Mutating an antibody Fv against a DUF5615 family PIN-like protein

Target, a DUF5615 family PIN-like protein from a Dehalococcoidia bacterium (residues unprefixed): MTAVRFMLDEHIHKGVAAGLRREGIESATVHELGRRTASDASHLEFGRQAGWVLVTFDGRLVGLATAMPEHAGVVLGRDQVHSVGQLVRSLAAIAAAQTMESFRSRVLYL

Starting Fv (heavy chain H:, light chain L:, each numbered sequentially): VH: EVQLVQSGAEVKKPGASVKVSCKASGYTFIIYNIYWVRQAPGQGLEWIGEIYPVTDLTNFNEKFKSRATLTVDTSTSTAYLELSSLRSEDTAVYYCARQPDPYYWGQGTLVTVSS VL: DIQMTQSPSSLSASVGDRVTITCKASQNIDVLLAWFQQKPGKAPKGLIYSATSLESGVPSRFSGSGSGTDFTLTISSLQPEDFATYYCQQYDDVPFTFGQGTKVEIK

The predicted pose of the binder on its target:
Amino acid sequence: MTAVRFMLDEHIHKGVAAGLRREGIESATVHELGRRTASDASHLEFGRQAGWVLVTFDGRLVGLATAMPEHAGVVLGRDQVHSVGQLVRSLAAIAAAQTMESFRSRVLYL
Amino acid sequence: EVQLVQSGAEVKKPGASVKVSCKASGYTFIIYNIYWVRQAPGQGLEWIGEIYPVTDLTNFNEKFKSRATLTVDTSTSTAYLELSSLRSEDTAVYYCARQPDPYYWGQGTLVTVSS
Amino acid sequence: DIQMTQSPSSLSASVGDRVTITCKASQNIDVLLAWFQQKPGKAPKGLIYSATSLESGVPSRFSGSGSGTDFTLTISSLQPEDFATYYCQQYDDVPFTFGQGTKVEIK
């Protein structure tokens, strides 16, 4: 059973990654992974191959993900709804309740 | 098996309050938002609001914001809707539902408001 | 608020017919749309989530399509148990509004 780790797209405040790391949860921004200019579809495929749950505010990624035979999981948040702290708490709860295996090909909405 | 089991039917007078419970089982309660929806007799579905169990963050349809309170008890995996200052037009079946992917619905709770 | 407009409001069809119900959002909601079936006196039942994804246990004669603003629920071969009212709901932005419903009656 592999612990959930989160890849945060460029619209997610970097404080979320820092907050998750303080909780002992592996997380990285797309910038930290060298993927700043990569397409949405390539983020999903990278996550599938390298084992990263994608966190995004972009509903288009849900459409792309549901068209894939499988993916590593997506969390769709809503911009302007969650504070940095609230998003960290929600993602930490997901990481505590799930594994990379149990979250595979799931989409969860915040 | 995912289940959302709601409290029984209520009869209330105008001006009273009602509190409907929704007990969840079969999934990890704290990571899914709970929606509340109502349906007046012969009418369509009306979204009331949602609650995020981990953070207690709530969002409401503005129509209900001044009269509705949403809470959760994570120790019993139960969500609550309280609606105050009831009027006859609040007569409806009230549903809890778990956020999509996929959706699950409670069985509904009839609330009747009459003099 | 995002308005969801369903067409038609009601329809009559025969067993075996192909039935199409449309739902139009007043703004782009990507694929953040669900379809529900509701029979009289019962809670709604989920059919489709994310515009096109069939919920577990739902017969394959149900399908969803569309993205953006225009969405369609199709029943490829109507069965007697498909008598119901069908609703779409967007879950892109609060409040998560429903269409007004489409009542499907068998001739």

All structures and binding effects here are computed predictions, and none has been measured.

1. Q: Is H:V54W/H:D101Y/L:D92E predicted to bind better or worse than the template, the best design so far? A: Far worse, with no reliable pose. H:V54 in CDR-H2 rests against helical R89 and hydrogen-bonds to it through the backbone, while both aspartates only graze the target. Tryptophan may crowd the helix, but no mutation is isolated.

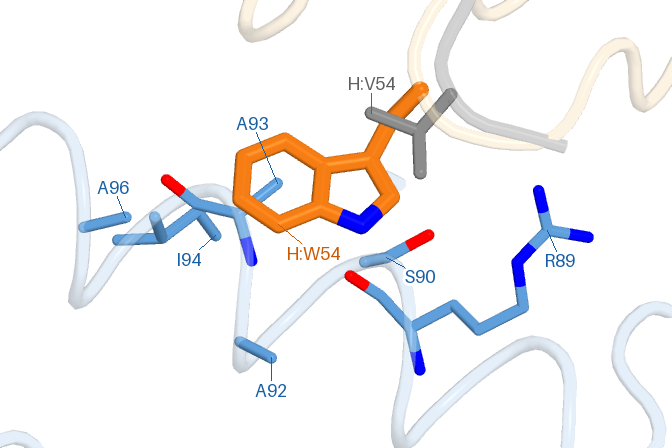
H:V54W overlaid on the template pose near R89 and A93, with the old side chain gray, the new one orange and target residues blue. In every panel, a dashed line is a polar contact in that particular model; some don't hold up in repeat predictions, and the text doesn't count them.

2. Q: Does the modelled Fv bind better with H:L57K/L:L32I/L:S50Y? A: No, far worse. In the template, H:L57 touches V81, L:L32 nestles against V62, L76 and Y109, and L:S50 hydrogen-bonds to Y109. The candidate has no dependable pose to show which change matters.

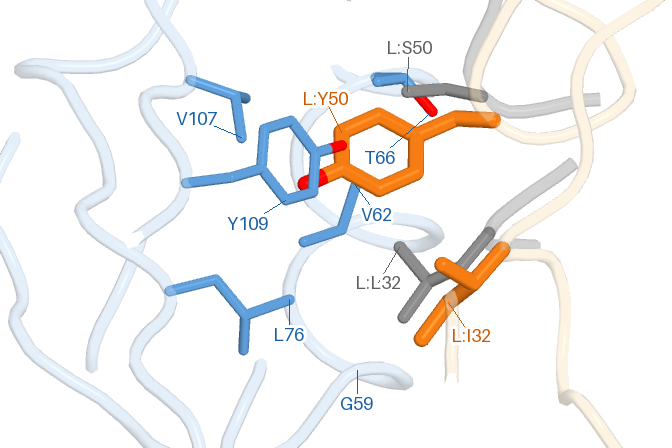
L:S50Y and L:L32I overlaid on the template pose near V62, L76 and Y109.

3. Q: Does H:E50D/L:V31H/L:L32M/L:V94W compromise predicted recognition? A: Yes, severely, leaving the pose uncertain. The shorter aspartate may miss the salt bridge H:E50 makes with R78, a residue L:V94 only brushes. The CDR-L1 mutations may also disturb the hydrophobic fit around V62.

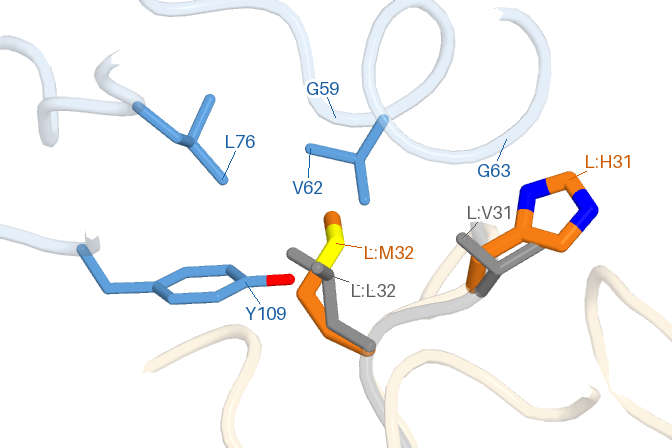
L:L32M and L:V31H overlaid on the template pose near V62, G63 and L76.

4. Q: How does H:T55S stack up against the template on predicted binding? A: Behind it. Threonine in CDR-H2 leans on helical Q86 and R89, which serine hardly reaches. Neighbouring H:V54 gains contact with S90 but loses its backbone hydrogen bond to R89. Threonine's methyl group probably helps seat this loop.

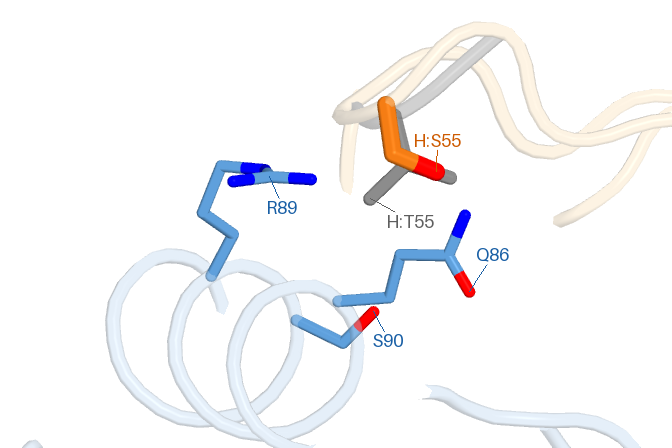
H:T55S beside Q86, R89 and S90.

5. Q: How does H:T28G/H:Y32N/L:S50D affect the computed favourability of binding? A: It goes down. In CDR-H1, glycine gives up the contact with A97, and asparagine loses tyrosine's hydrogen bond to R106 and most of its contact with L108. These losses seem to outweigh L:D50, which keeps the Y109 hydrogen bond and adds contact with V62.

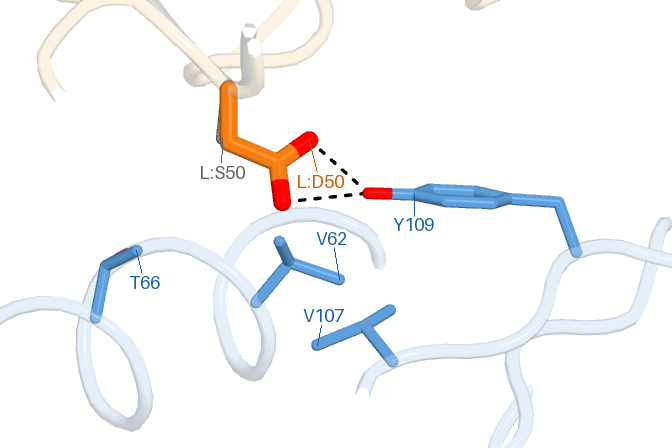
L:S50D near V62 and Y109.

6. Q: Is H:I31M/H:E50I/H:V54Y expected to improve or spoil binding? A: To spoil it badly, and no trustworthy pose emerges. Isoleucine cannot replace the H:E50 salt bridge to R78. The candidate also alters H:I31, which lies across A93, I94, A97 and Q98, and adds bulk beside R89, so the cause may be shared.

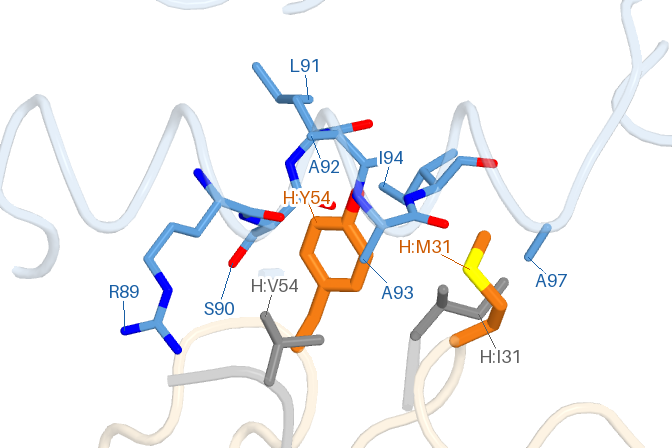
H:I31M and H:V54Y overlaid on the template pose near R89, A93 and A97.

7. Q: Is L:S50Y alone predicted to bind better or worse than the template? A: Better, and it becomes the template. This CDR-L2 position trades its Y109 hydrogen bond for ring contacts with V62 and V107, plausibly covering hydrophobic surface. H:D101 and L:Y91 gain hydrogen bonds to Y109, although H:Q99 lies less closely against it and H:V54 shifts toward S90. Candidate 2 therefore probably suffered from its other mutations.

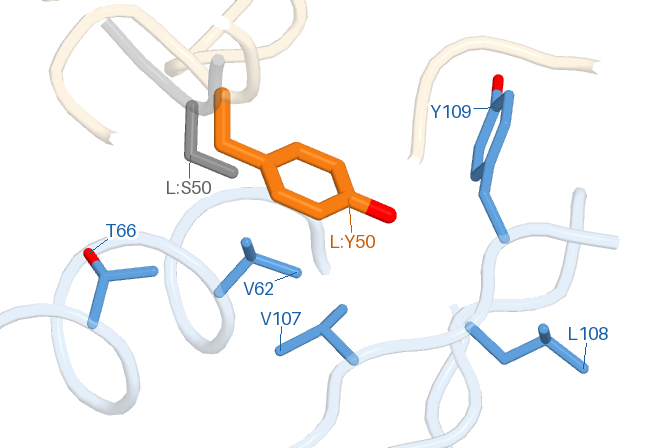
L:S50Y beside V62, V107 and Y109.

8. Q: Does the modelled Fv bind better with H:Y52G? A: No, far worse, without a credible pose. This CDR-H2 tyrosine hydrogen-bonds to R78 and the L110 backbone while resting against H82 and L110. Glycine removes the whole side chain, probably leaving a gap and loosening the loop.

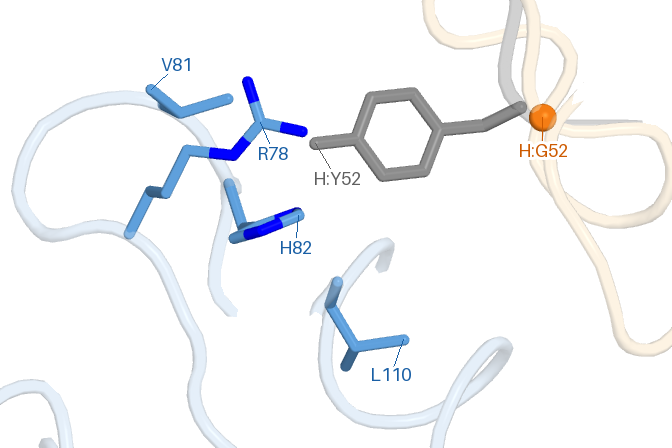
H:Y52G overlaid on the template pose near R78, H82 and L110.

9. Q: Does H:Y52W/H:T55V/H:L57Y/L:D30N compromise predicted recognition? A: Yes, recognition weakens. Tryptophan keeps contact with H82 and L110, reaches Q86 and hydrogen-bonds to S90, but forfeits tyrosine's bonds to R78 and L110, a possible cause. H:V55 retains threonine's contacts, and H:Y57 settles against V81. L:N30 removes a negative charge near D58 but loses contact with R60.

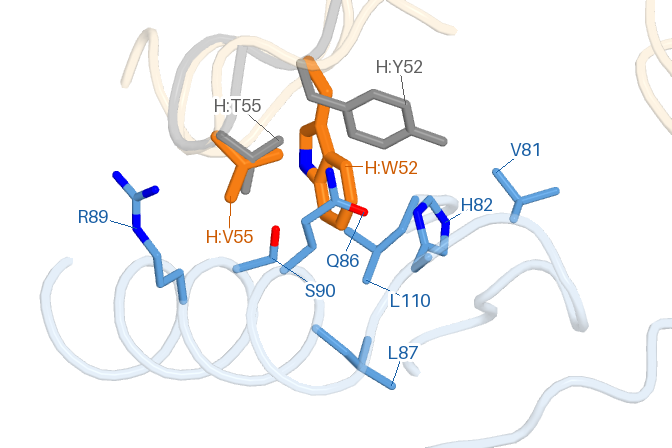
H:Y52W and H:T55V among H82, Q86, S90 and L110.

10. Q: How does H:I30N/H:Y52T/L:L32P/L:Y50F stack up on predicted binding? A: Far behind the template, with the pose unresolved. Threonine is too short to copy H:Y52, and proline may distort CDR-L1 where it meets L76 and Y109. Asparagine puts a polar group by A93, while phenylalanine keeps a ring for V62 and V107. Their separate effects are unknown.

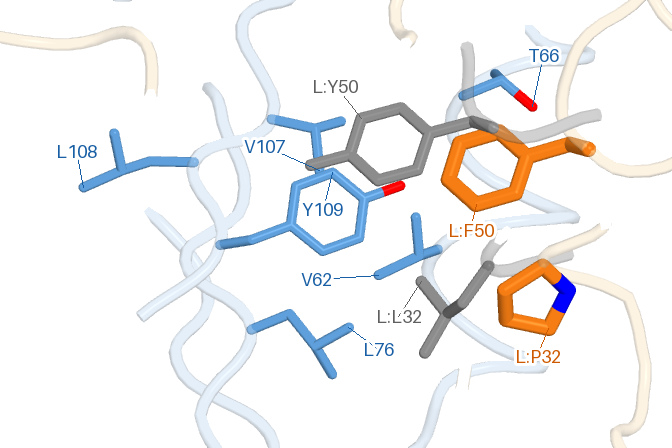
L:Y50F and L:L32P overlaid on the template pose near V62, L76 and V107.

11. Q: How does H:I30A/H:L57I/H:Q99Y/H:D101Y affect the computed favourability of binding? A: It falls sharply, and no pose is convincing. H:Q99 and H:D101 in CDR-H3 hydrogen-bond to the backbone of Y109, and bulky rings may not fit against that strand. Alanine also trims the side chain facing A93, whereas H:L57 has little contact to lose.

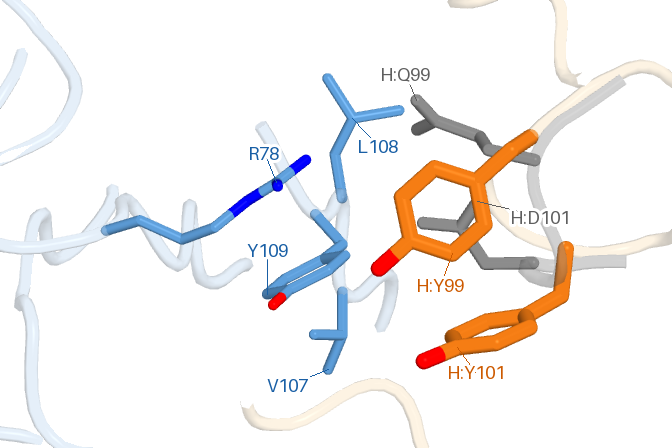
H:Q99Y and H:D101Y overlaid on the template pose near V107, L108 and Y109.

12. Q: Is L:D30Y/L:Y50S/L:T52S expected to improve or spoil binding? A: To improve it, making this the template. L:Y30 keeps contact with G59 and R60 without aspartate's repulsion from D58. H:L57 closes on V81 and H82, and H:V54 returns to R89. Restoring L:S50 surrenders the ring contacts, the Y109 hydrogen bonds gained in candidate 7 disappear, and L:S52 still only skims T66. L:D30Y is a plausible source of the gain, but it is never tried alone.

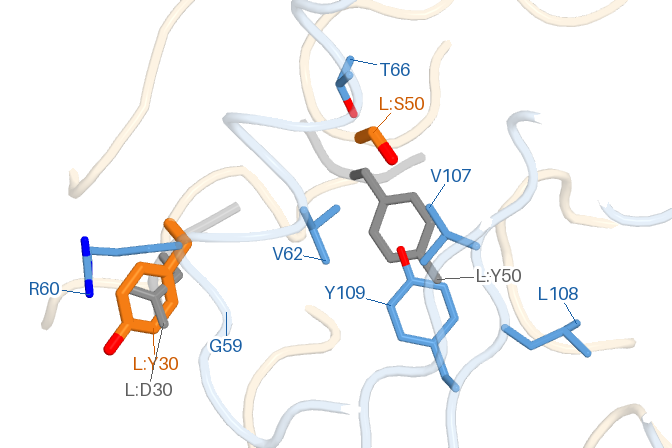
L:Y50S and L:D30Y near G59, R60, V62 and V107.

13. Q: Is H:Y52L/H:Q99R/L:S50A/L:V94I predicted to bind better or worse than the template? A: About the same, so the template stays. Leucine loses tyrosine's hydrogen bonds and most of its contact, and H:I31 slips from A97 and Q98. H:R99 stays against Y109 and bonds to the L110 backbone, perhaps compensating, though it brings positive charge near R78. The light-chain positions hardly engage the target. The contacts do not fully explain the tie.

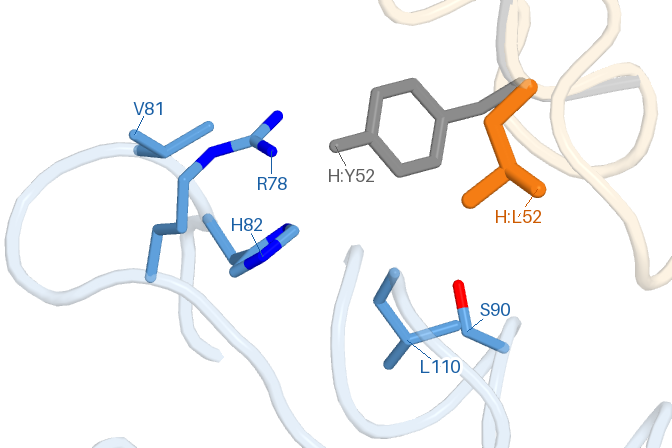
H:Y52L near R78, H82, S90 and L110.

14. Q: Does the modelled Fv bind better with H:Y52E/H:L57N/L:Y30P/L:Y91N? A: No, far worse. Glutamate swaps tyrosine's contacts for a hydrogen bond to S90, and H:N57 leaves V81 and H82 for Q86. L:N91 scarcely reaches Y109, and H:Q99 loses its bond there, while L:P30 still meets G59 and R60. Replacing large hydrophobic side chains with polar ones probably uncovers too much of the site.

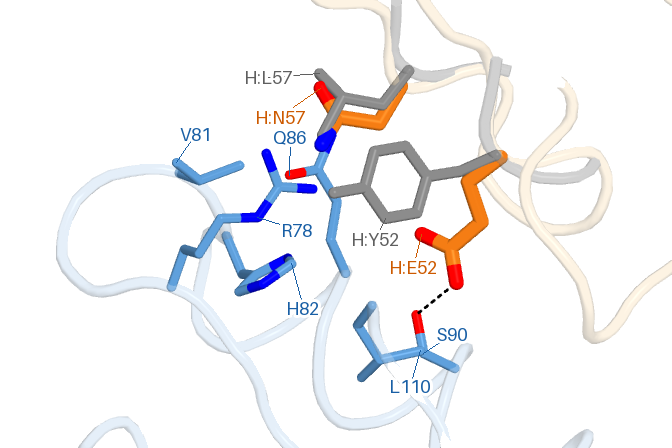
H:Y52E and H:L57N near V81, H82, Q86 and S90.

15. Q: Does H:N33A/H:D101E/H:Y103F/L:D92S compromise predicted recognition? A: No, recognition improves, and the candidate becomes the template. The longer H:E101 keeps aspartate's contact and hydrogen bond with Y109 and also reaches V107. H:P100 now meets Y109, although H:Y52 loses its bond to the L110 backbone. The other mutated positions make little or no contact. A closer CDR-H3 fit may explain the gain, but no mutation is isolated.

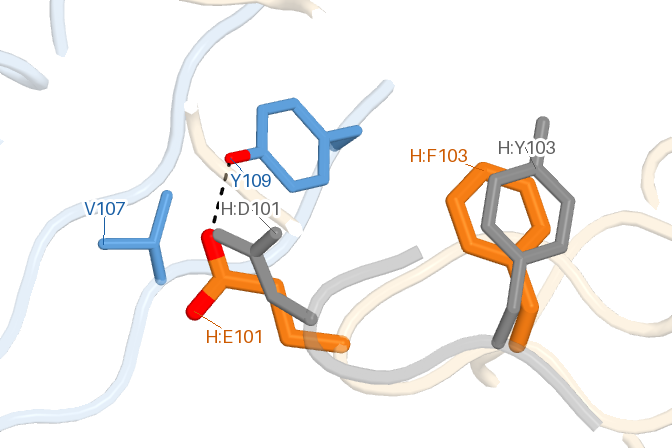
H:D101E and H:Y103F, shown with V107 and Y109.

The best design overall is candidate 15, which carries H:N33A/H:D101E/H:Y103F/L:D30Y/L:T52S/L:D92S and is predicted to bind far better than the start: VH: EVQLVQSGAEVKKPGASVKVSCKASGYTFIIYAIYWVRQAPGQGLEWIGEIYPVTDLTNFNEKFKSRATLTVDTSTSTAYLELSSLRSEDTAVYYCARQPEPFYWGQGTLVTVSS VL: DIQMTQSPSSLSASVGDRVTITCKASQNIYVLLAWFQQKPGKAPKGLIYSASSLESGVPSRFSGSGSGTDFTLTISSLQPEDFATYYCQQYSDVPFTFGQGTKVEIK

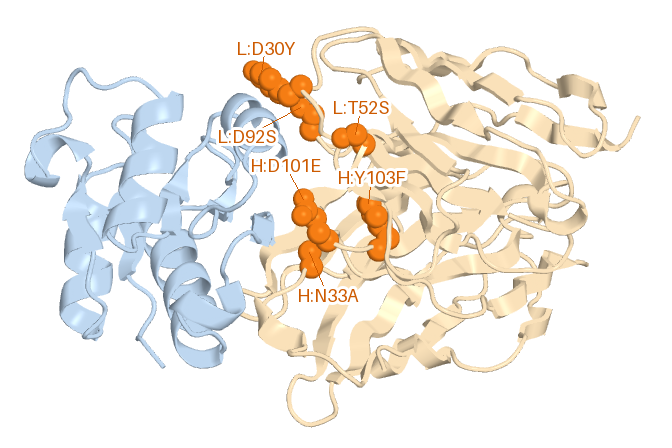
The final complex, with the target pale blue, the binder pale orange and side chains that differ from the start as orange spheres.

The predictions favor surrounding Y109 with polar H:Q99 and H:E101 and the hydrophobic surfaces of H:P100, L:L32 and L:Y91. They favor glutamate at H:50 to pair with R78 and tyrosine at H:52 to span R78, H82 and L110, although leucine there is tolerated alongside other mutations. The helix from Q86 to A97 suits the branched H:I31, H:V54 and H:T55, while H:Y32 covers L108 and bonds to R106. Near D58, the best design has an uncharged tyrosine at L:30. Tyrosine at L:50 helps on its own but is dispensable.

The clearest changes to avoid are glycine at H:52 and serine at H:55, each predicted to weaken binding alone. Aromatics at H:54 or H:101 and replacements for H:E50 or L:L32 also fare badly in the models, but only in combinations, so those warnings are less certain.